Side-chain swaps in a minibinder against a potassium channel family protein

The target was a potassium channel family protein from Gammaproteobacteria.

Target sequence: MAQFAVIGLGSFGATVAQELTKLNHDVIGIDTVKKNVENLADVLTHAVIADATDEHVLDELNIQNCDAVVVAIGEDIEASILCVLNLKNLGIDKIWVKAKTKAHHTILSHLNINKIIHPEEDMGVRVAQALNYPMVSRYMSLDDGHY

Starting binder sequence: SMEAILKELVQKTQRVAKKLLVALYLMSKDKEFSPKARKYYKEWYEEAKKLVPALEKGWEYYLKTGDKKPAVRTIIKIFEIRQKAIDLAILEQQ

Modelled complex:
């Protein structure tokens, strides 16, 4: 059992948070959008309406005690970078970040973030492979556990 | 510290911006690129030229106020121009 934080509870972040919960981990979900938090309130250990770009918010939530943090902020590259700066200032080493653009990725690499995720690109590659190799797709699912 | 983390990012961005300005200027003059691409490189050069002093101002503003946002916004703009320049160069070679 480990403790994780997921900042940004859109489609990608919500999925990460739910899957970590299914694996019997404690998950703190954080989003500024009330509806996103409410959708997960009954699933996660904690689901909190908060602004992770505020330096004091992450400290008040004891995010520094988490084993890893996932930054899954979708459209707001500035918010993503501000959040990463706050996490690094708290001394958190294990940070996974969803990247929107190549420029976003490059800035994150200059912040020494090694786990940069491109969900749409990565899934697009996986879908193309499935269409190109139909026999593999028949026996293997996109989530790797069902065939 | 936050000051140390942001200072390192700003300094890396300053080095990137200096190289980017030279590259954009030379690419705007290089006839191996189409006239349309050279026009974009010139426009991006003029934009990037304004962003170098803006980054210095953003850093000074952070030191005075604790507000990182102007520096971070300027960093984003610099890397977005850099990526556009790279993407266009790749397309011009296809």

None of these binders was made or assayed; all structures and binding outcomes were computed.

The first candidate carried M2→R and L6→I, in the binder's first helix, and came out far behind the starting design in the prediction. M2 had rested against the target's L85 and N89, with a backbone hydrogen bond to N89. Arginine formed a salt bridge with target E55 but lost that hydrogen bond and the L85 contact, apparently a poor trade. Position 6 only grazed L85 either way. The starting sequence remained the working design.

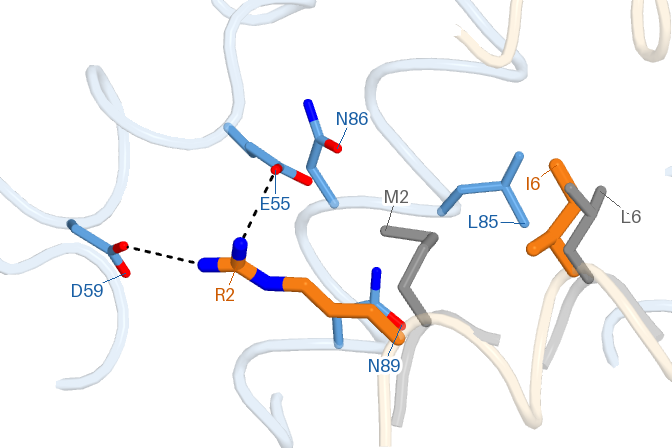
M2→R and L6→I near target E55, L85 and N89, with old side chains gray, new ones orange and target residues blue. The close-ups each come from a single predicted structure, whose polar contacts are dashed; the text counts only contacts that most of the models share.

With L9→Y and K12→L in the first helix and K69→Y in the third, the next candidate fell far behind in the prediction. L9 had touched the target's I107 and L111, K12 had hydrogen-bonded to the backbone of target H110, and K69 had lain against target L82. The altered binder could not be placed reliably, so no new contacts could explain the loss.

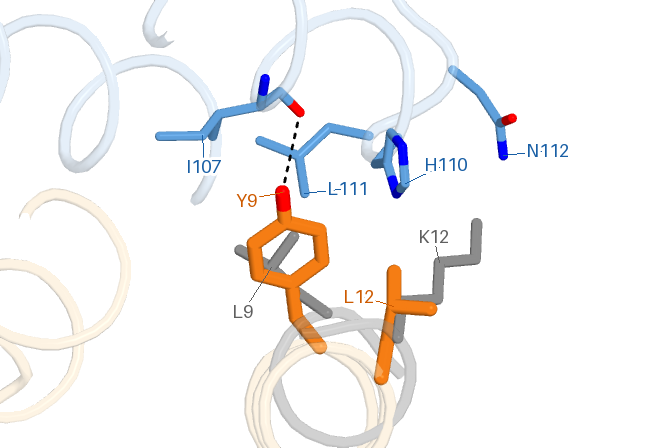
L9→Y and K12→L near target I107, H110 and L111.

R73→S and F79→V, both in the third helix, put the design far behind in the prediction. Serine was too short to replace arginine's packing and salt bridge with target E78. Valine kept the target's T106 and I107 and added A103, but missed H110, which the phenylalanine ring had reached. Either loss could have mattered.

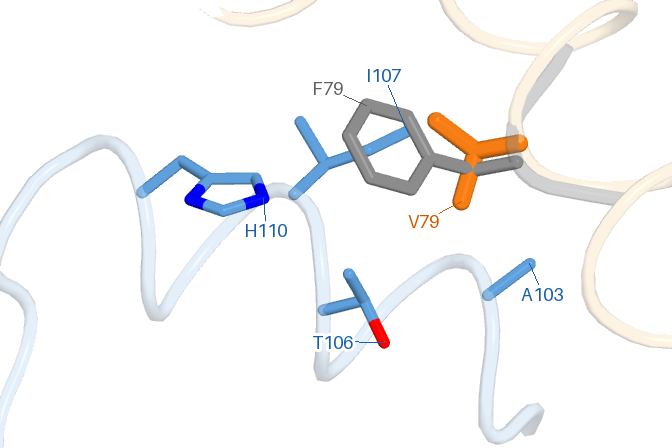
F79→V near target A103, T106, I107 and H110.

A candidate combining M2→H, K12→S and R73→N landed far behind in the prediction. Histidine kept target N89 but lost L85, serine hydrogen-bonded to target H110 without lysine's packing, and asparagine gave up the salt bridge to target E78. Polar replacements seemed to cover less of the surface than the long original side chains.

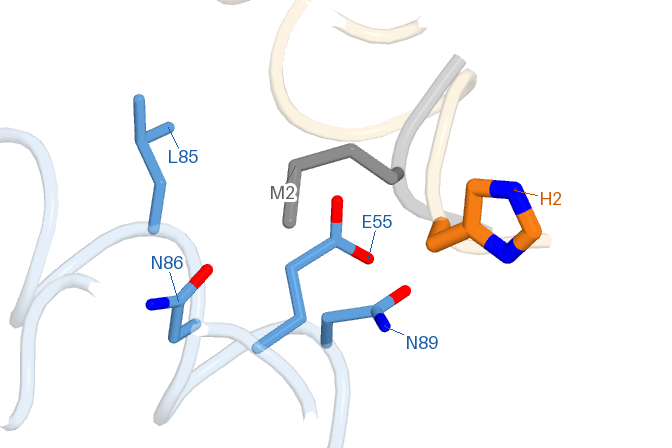
M2→H near target L85 and N89.

L6→F and I75→L, in the first and third helices, came out about level in the prediction and were not kept. The larger ring made fuller contact with target L85, and leucine met target I107 as isoleucine had. Meanwhile the binder's L9 lost I107, perhaps offsetting the gain.

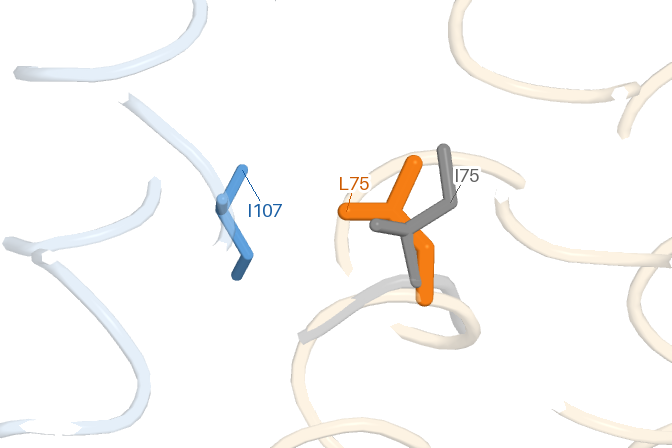
I75→L beside target I107.

Next came L9→I, I76→T and F79→A, which the prediction placed far behind. Position 9 traded the target's I107 for H110. In the third helix, I76 had nestled against target I77, E78 and I81, which the smaller, polar threonine only brushed. Alanine at 79 retained just I107. Together the swaps probably removed too much nonpolar contact.

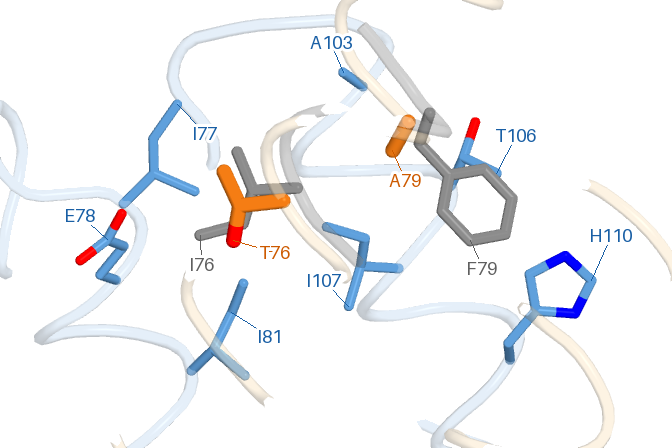
I76→T and F79→A near target I77, E78, I81, T106, I107 and H110.

The candidate with L9→F and A23→K, both in the first helix, came out ahead in the prediction and became the working design. Phenylalanine kept the target's I107 and L111 and extended to I81 and L85, although the binder's K12 and I75 lost their packing against target H110 and I107, respectively. Position 23 had no lasting target contact either way. A ring spanning the hydrophobic patch was the likelier explanation, but neither swap was tried alone.

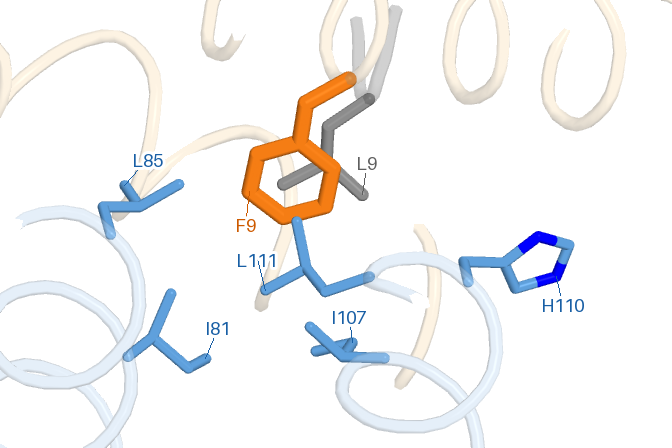
L9→F among target I81, L85, I107 and L111.

F79→L and D87→E, in the third helix, finished far behind the new working design in the prediction. Leucine held target I107 but lost T106 and H110, and the binder's F9 slipped off target L85. Either acid at 87 hardly met target K102. This suggested that position 79 needed breadth as well as hydrophobicity.

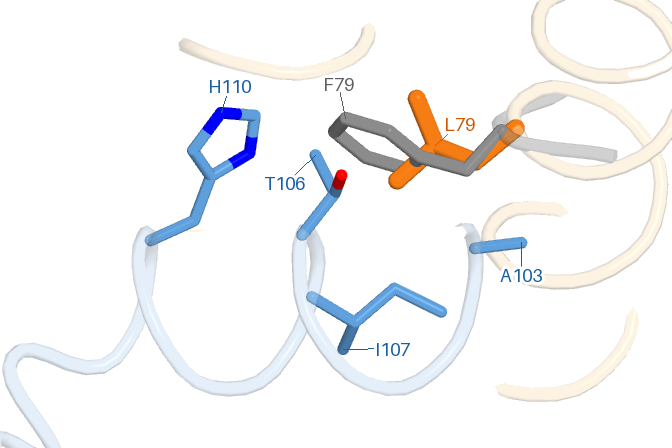
F79→L near target T106, I107 and H110.

Near the binder's amino terminus, M2→I and I5→V left the next candidate far behind in the prediction. Isoleucine preserved methionine's contacts, but the shorter valine lost I5's hold on target K88 and N89. The binder's F9 also lost target I81 and L85, so these conservative swaps may have changed how the helix sat.

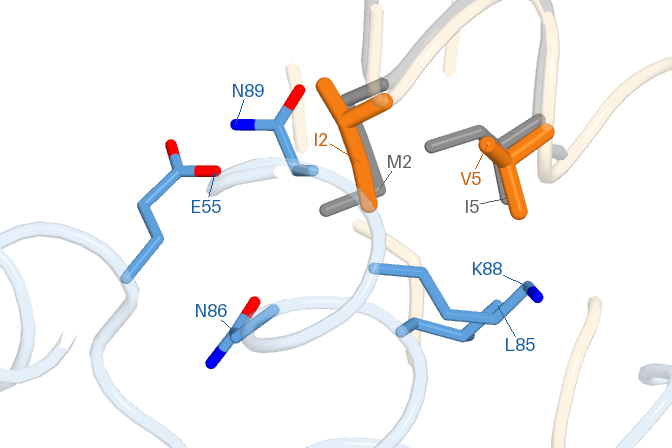
M2→I and I5→V near target L85, K88 and N89.

For F9→Y, R73→L and R82→Y together, the predicted result was far behind the working design. The swaps put a hydroxyl on the ring facing the hydrophobic patch, removed the charge paired with target E78, and replaced a third-helix residue that skimmed target T106. No dependable bound arrangement emerged, leaving the cause open.

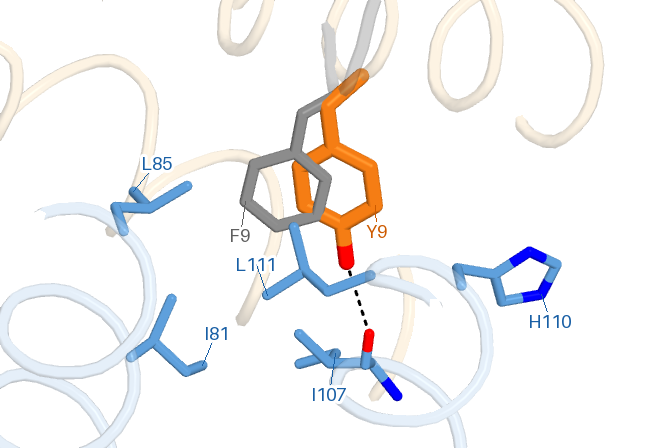
F9→Y near target I81, L85, I107 and L111.

F9→L, K68→I and F79→W roughly tied with the working design in the prediction and were not adopted. Leucine at 9 reached only target L111. Isoleucine at 68, in the third helix, kept the target's L82 and L85 but lost the salt bridge to E55. Tryptophan preserved the contacts with target T106, I107 and H110, and the binder's K12 and I75 regained their earlier packing. Gains may have balanced losses, and a larger aromatic at 79 appeared tolerable.

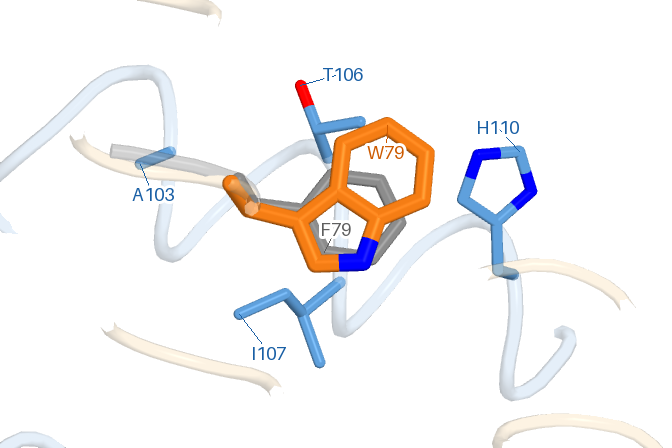
F79→W near target T106, I107 and H110.

A candidate bearing M2→R, R73→F and R82→K came out far behind in the prediction. Arginine at 2 again paired with target E55 at the expense of L85 and the hydrogen bond to N89. Phenylalanine at 73 scarcely met target E78, suggesting that bulk could not replace charge there. Lysine at 82 made no persistent contact, and the binder's F9 lost target I81 and L85.

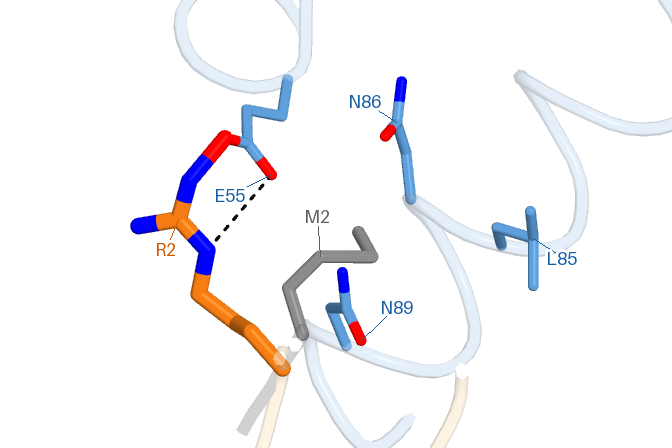
M2→R near target E55, L85 and N89.

E8→D and R15→A in the first helix, with G58→A in the second, moved the design ahead in the prediction, and all were carried into the working design. None of these positions had steady target contact before or after, though the binder's V72 gained contact with target E78. Alanine favors helices more than glycine does and might have steadied the fold, but the contacts did not establish a cause.

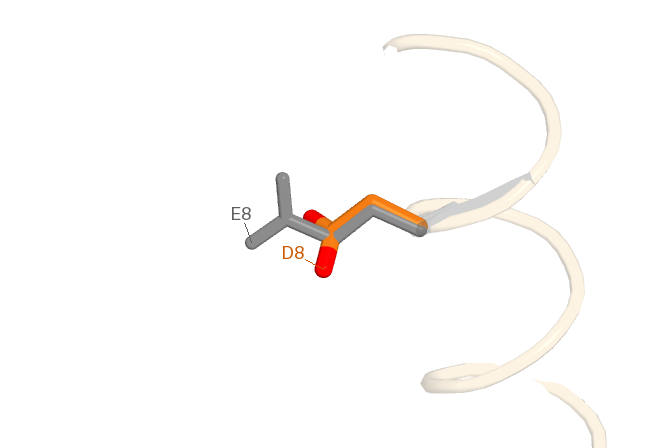
E8→D, with no target residue close enough to be drawn.

With K42→Q in the second helix and T74→I in the third, the prediction was essentially unchanged, and the working design stayed as it was. Neither position engaged the target with its old or new side chain, which fitted the result.

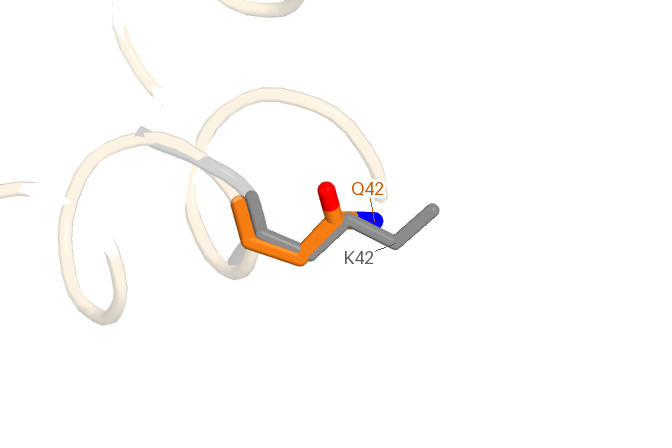
K42→Q, with no target residue close enough to be drawn.

F9→Y and R82→Y, this time with R73 intact, dropped the candidate far behind in the prediction. Tyrosine at 9 hydrogen-bonded to the backbone of target I107 and lay against I107, H110 and L111, but abandoned I81 and L85. Position 82 still only skimmed target T106. New contacts elsewhere, including a salt bridge from binder D87 to target K102, did not compensate. Satisfying the hydroxyl may have drawn the ring off part of the hydrophobic patch.

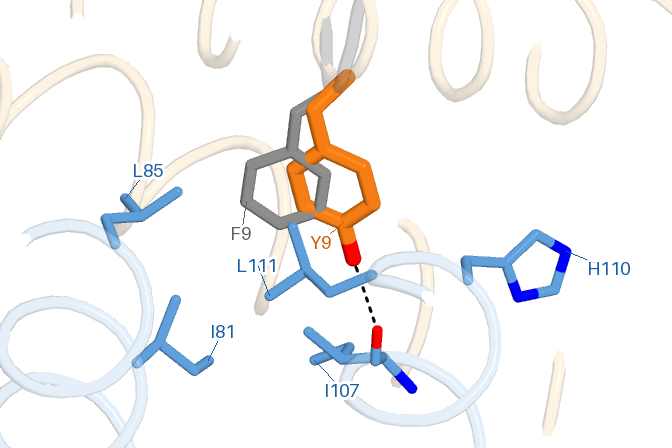
F9→Y near target I81, L85, I107, H110 and L111.

The third-helix swaps K69→R and V72→S came out behind in the prediction. Arginine kept target L82 while adding a hydrogen bond to T53 and a salt bridge with E78. Serine, however, only brushed the target's E78, I81 and L82, where valine had fitted closely, and the binder's F9 lost target L85. The lost packing seemed to outweigh the new polar bonds.

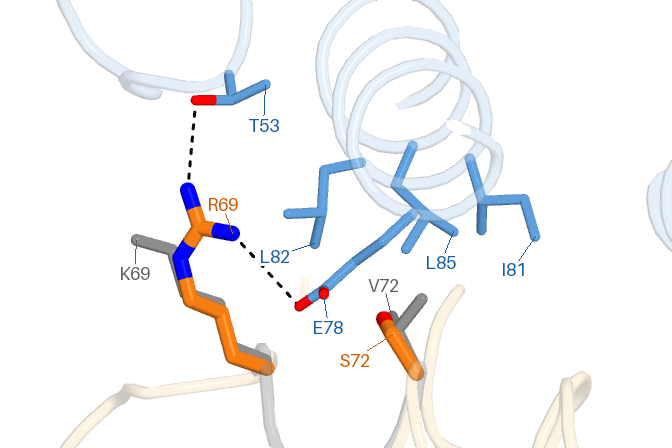
V72→S and K69→R near target T53, E78, I81 and L82.

R73→A and D87→G, along the same helix, also ended up behind in the prediction. Alanine lost the packing and salt bridge with target E78, a loss shared by the other modelled replacements at 73. Glycine gave up only a glancing contact with target K102, but it could also have loosened the helix.

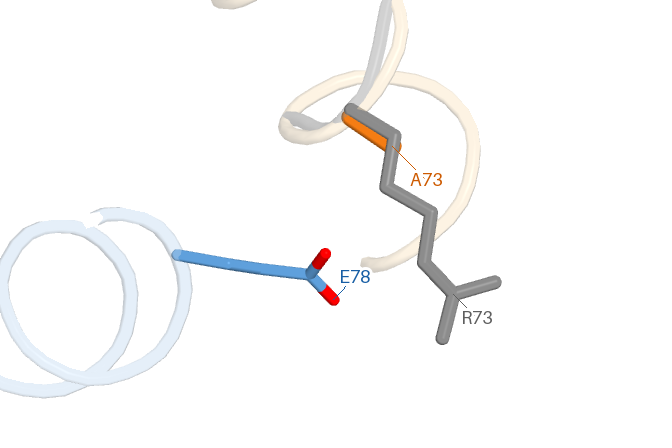
R73→A beside target E78.

The best design overall was therefore the working design carrying E8→D, L9→F, R15→A, A23→K and G58→A. It came out ahead of the start in the prediction, with a confidently modelled interface.

Final binder sequence: SMEAILKDFVQKTQAVAKKLLVKLYLMSKDKEFSPKARKYYKEWYEEAKKLVPALEKAWEYYLKTGDKKPAVRTIIKIFEIRQKAIDLAILEQQ

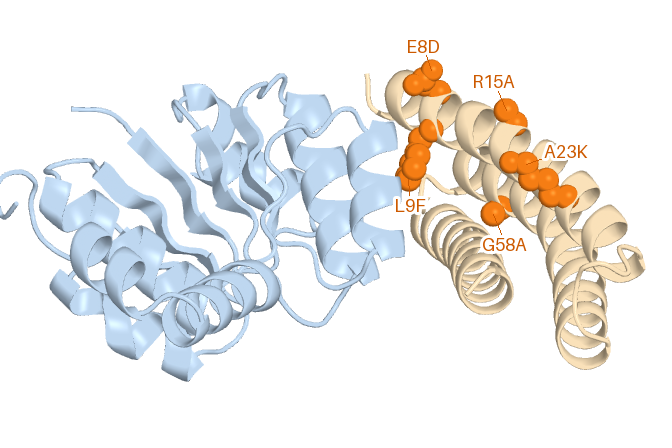
The whole final complex, with the target pale blue, the binder pale orange and side chains that differ from the start as orange spheres.

The predictions favored a binder whose first and third helices covered the target's hydrophobic surface around I81, L82, L85, I107 and L111. On the first helix, that meant methionine at 2 and isoleucine at 5 near target N89, phenylalanine at 9 across the patch, and lysine at 12 bonding to the backbone of target H110. On the third, it meant nonpolar side chains at 72 and 76, arginine at 73 for target E78, and a large aromatic at 79 reaching target T106, I107 and H110. The binder's K68 and K69 added contact with target L82.

The candidates that fell behind, all carrying multiple swaps, argued against tyrosine at 9, arginine or histidine at 2, smaller side chains at 5, 72, 76 or 79, and removing the charge at 73. Swaps away from the interface could help, but within it the predictions favored keeping close nonpolar packing over trading it for new hydrogen bonds or salt bridges.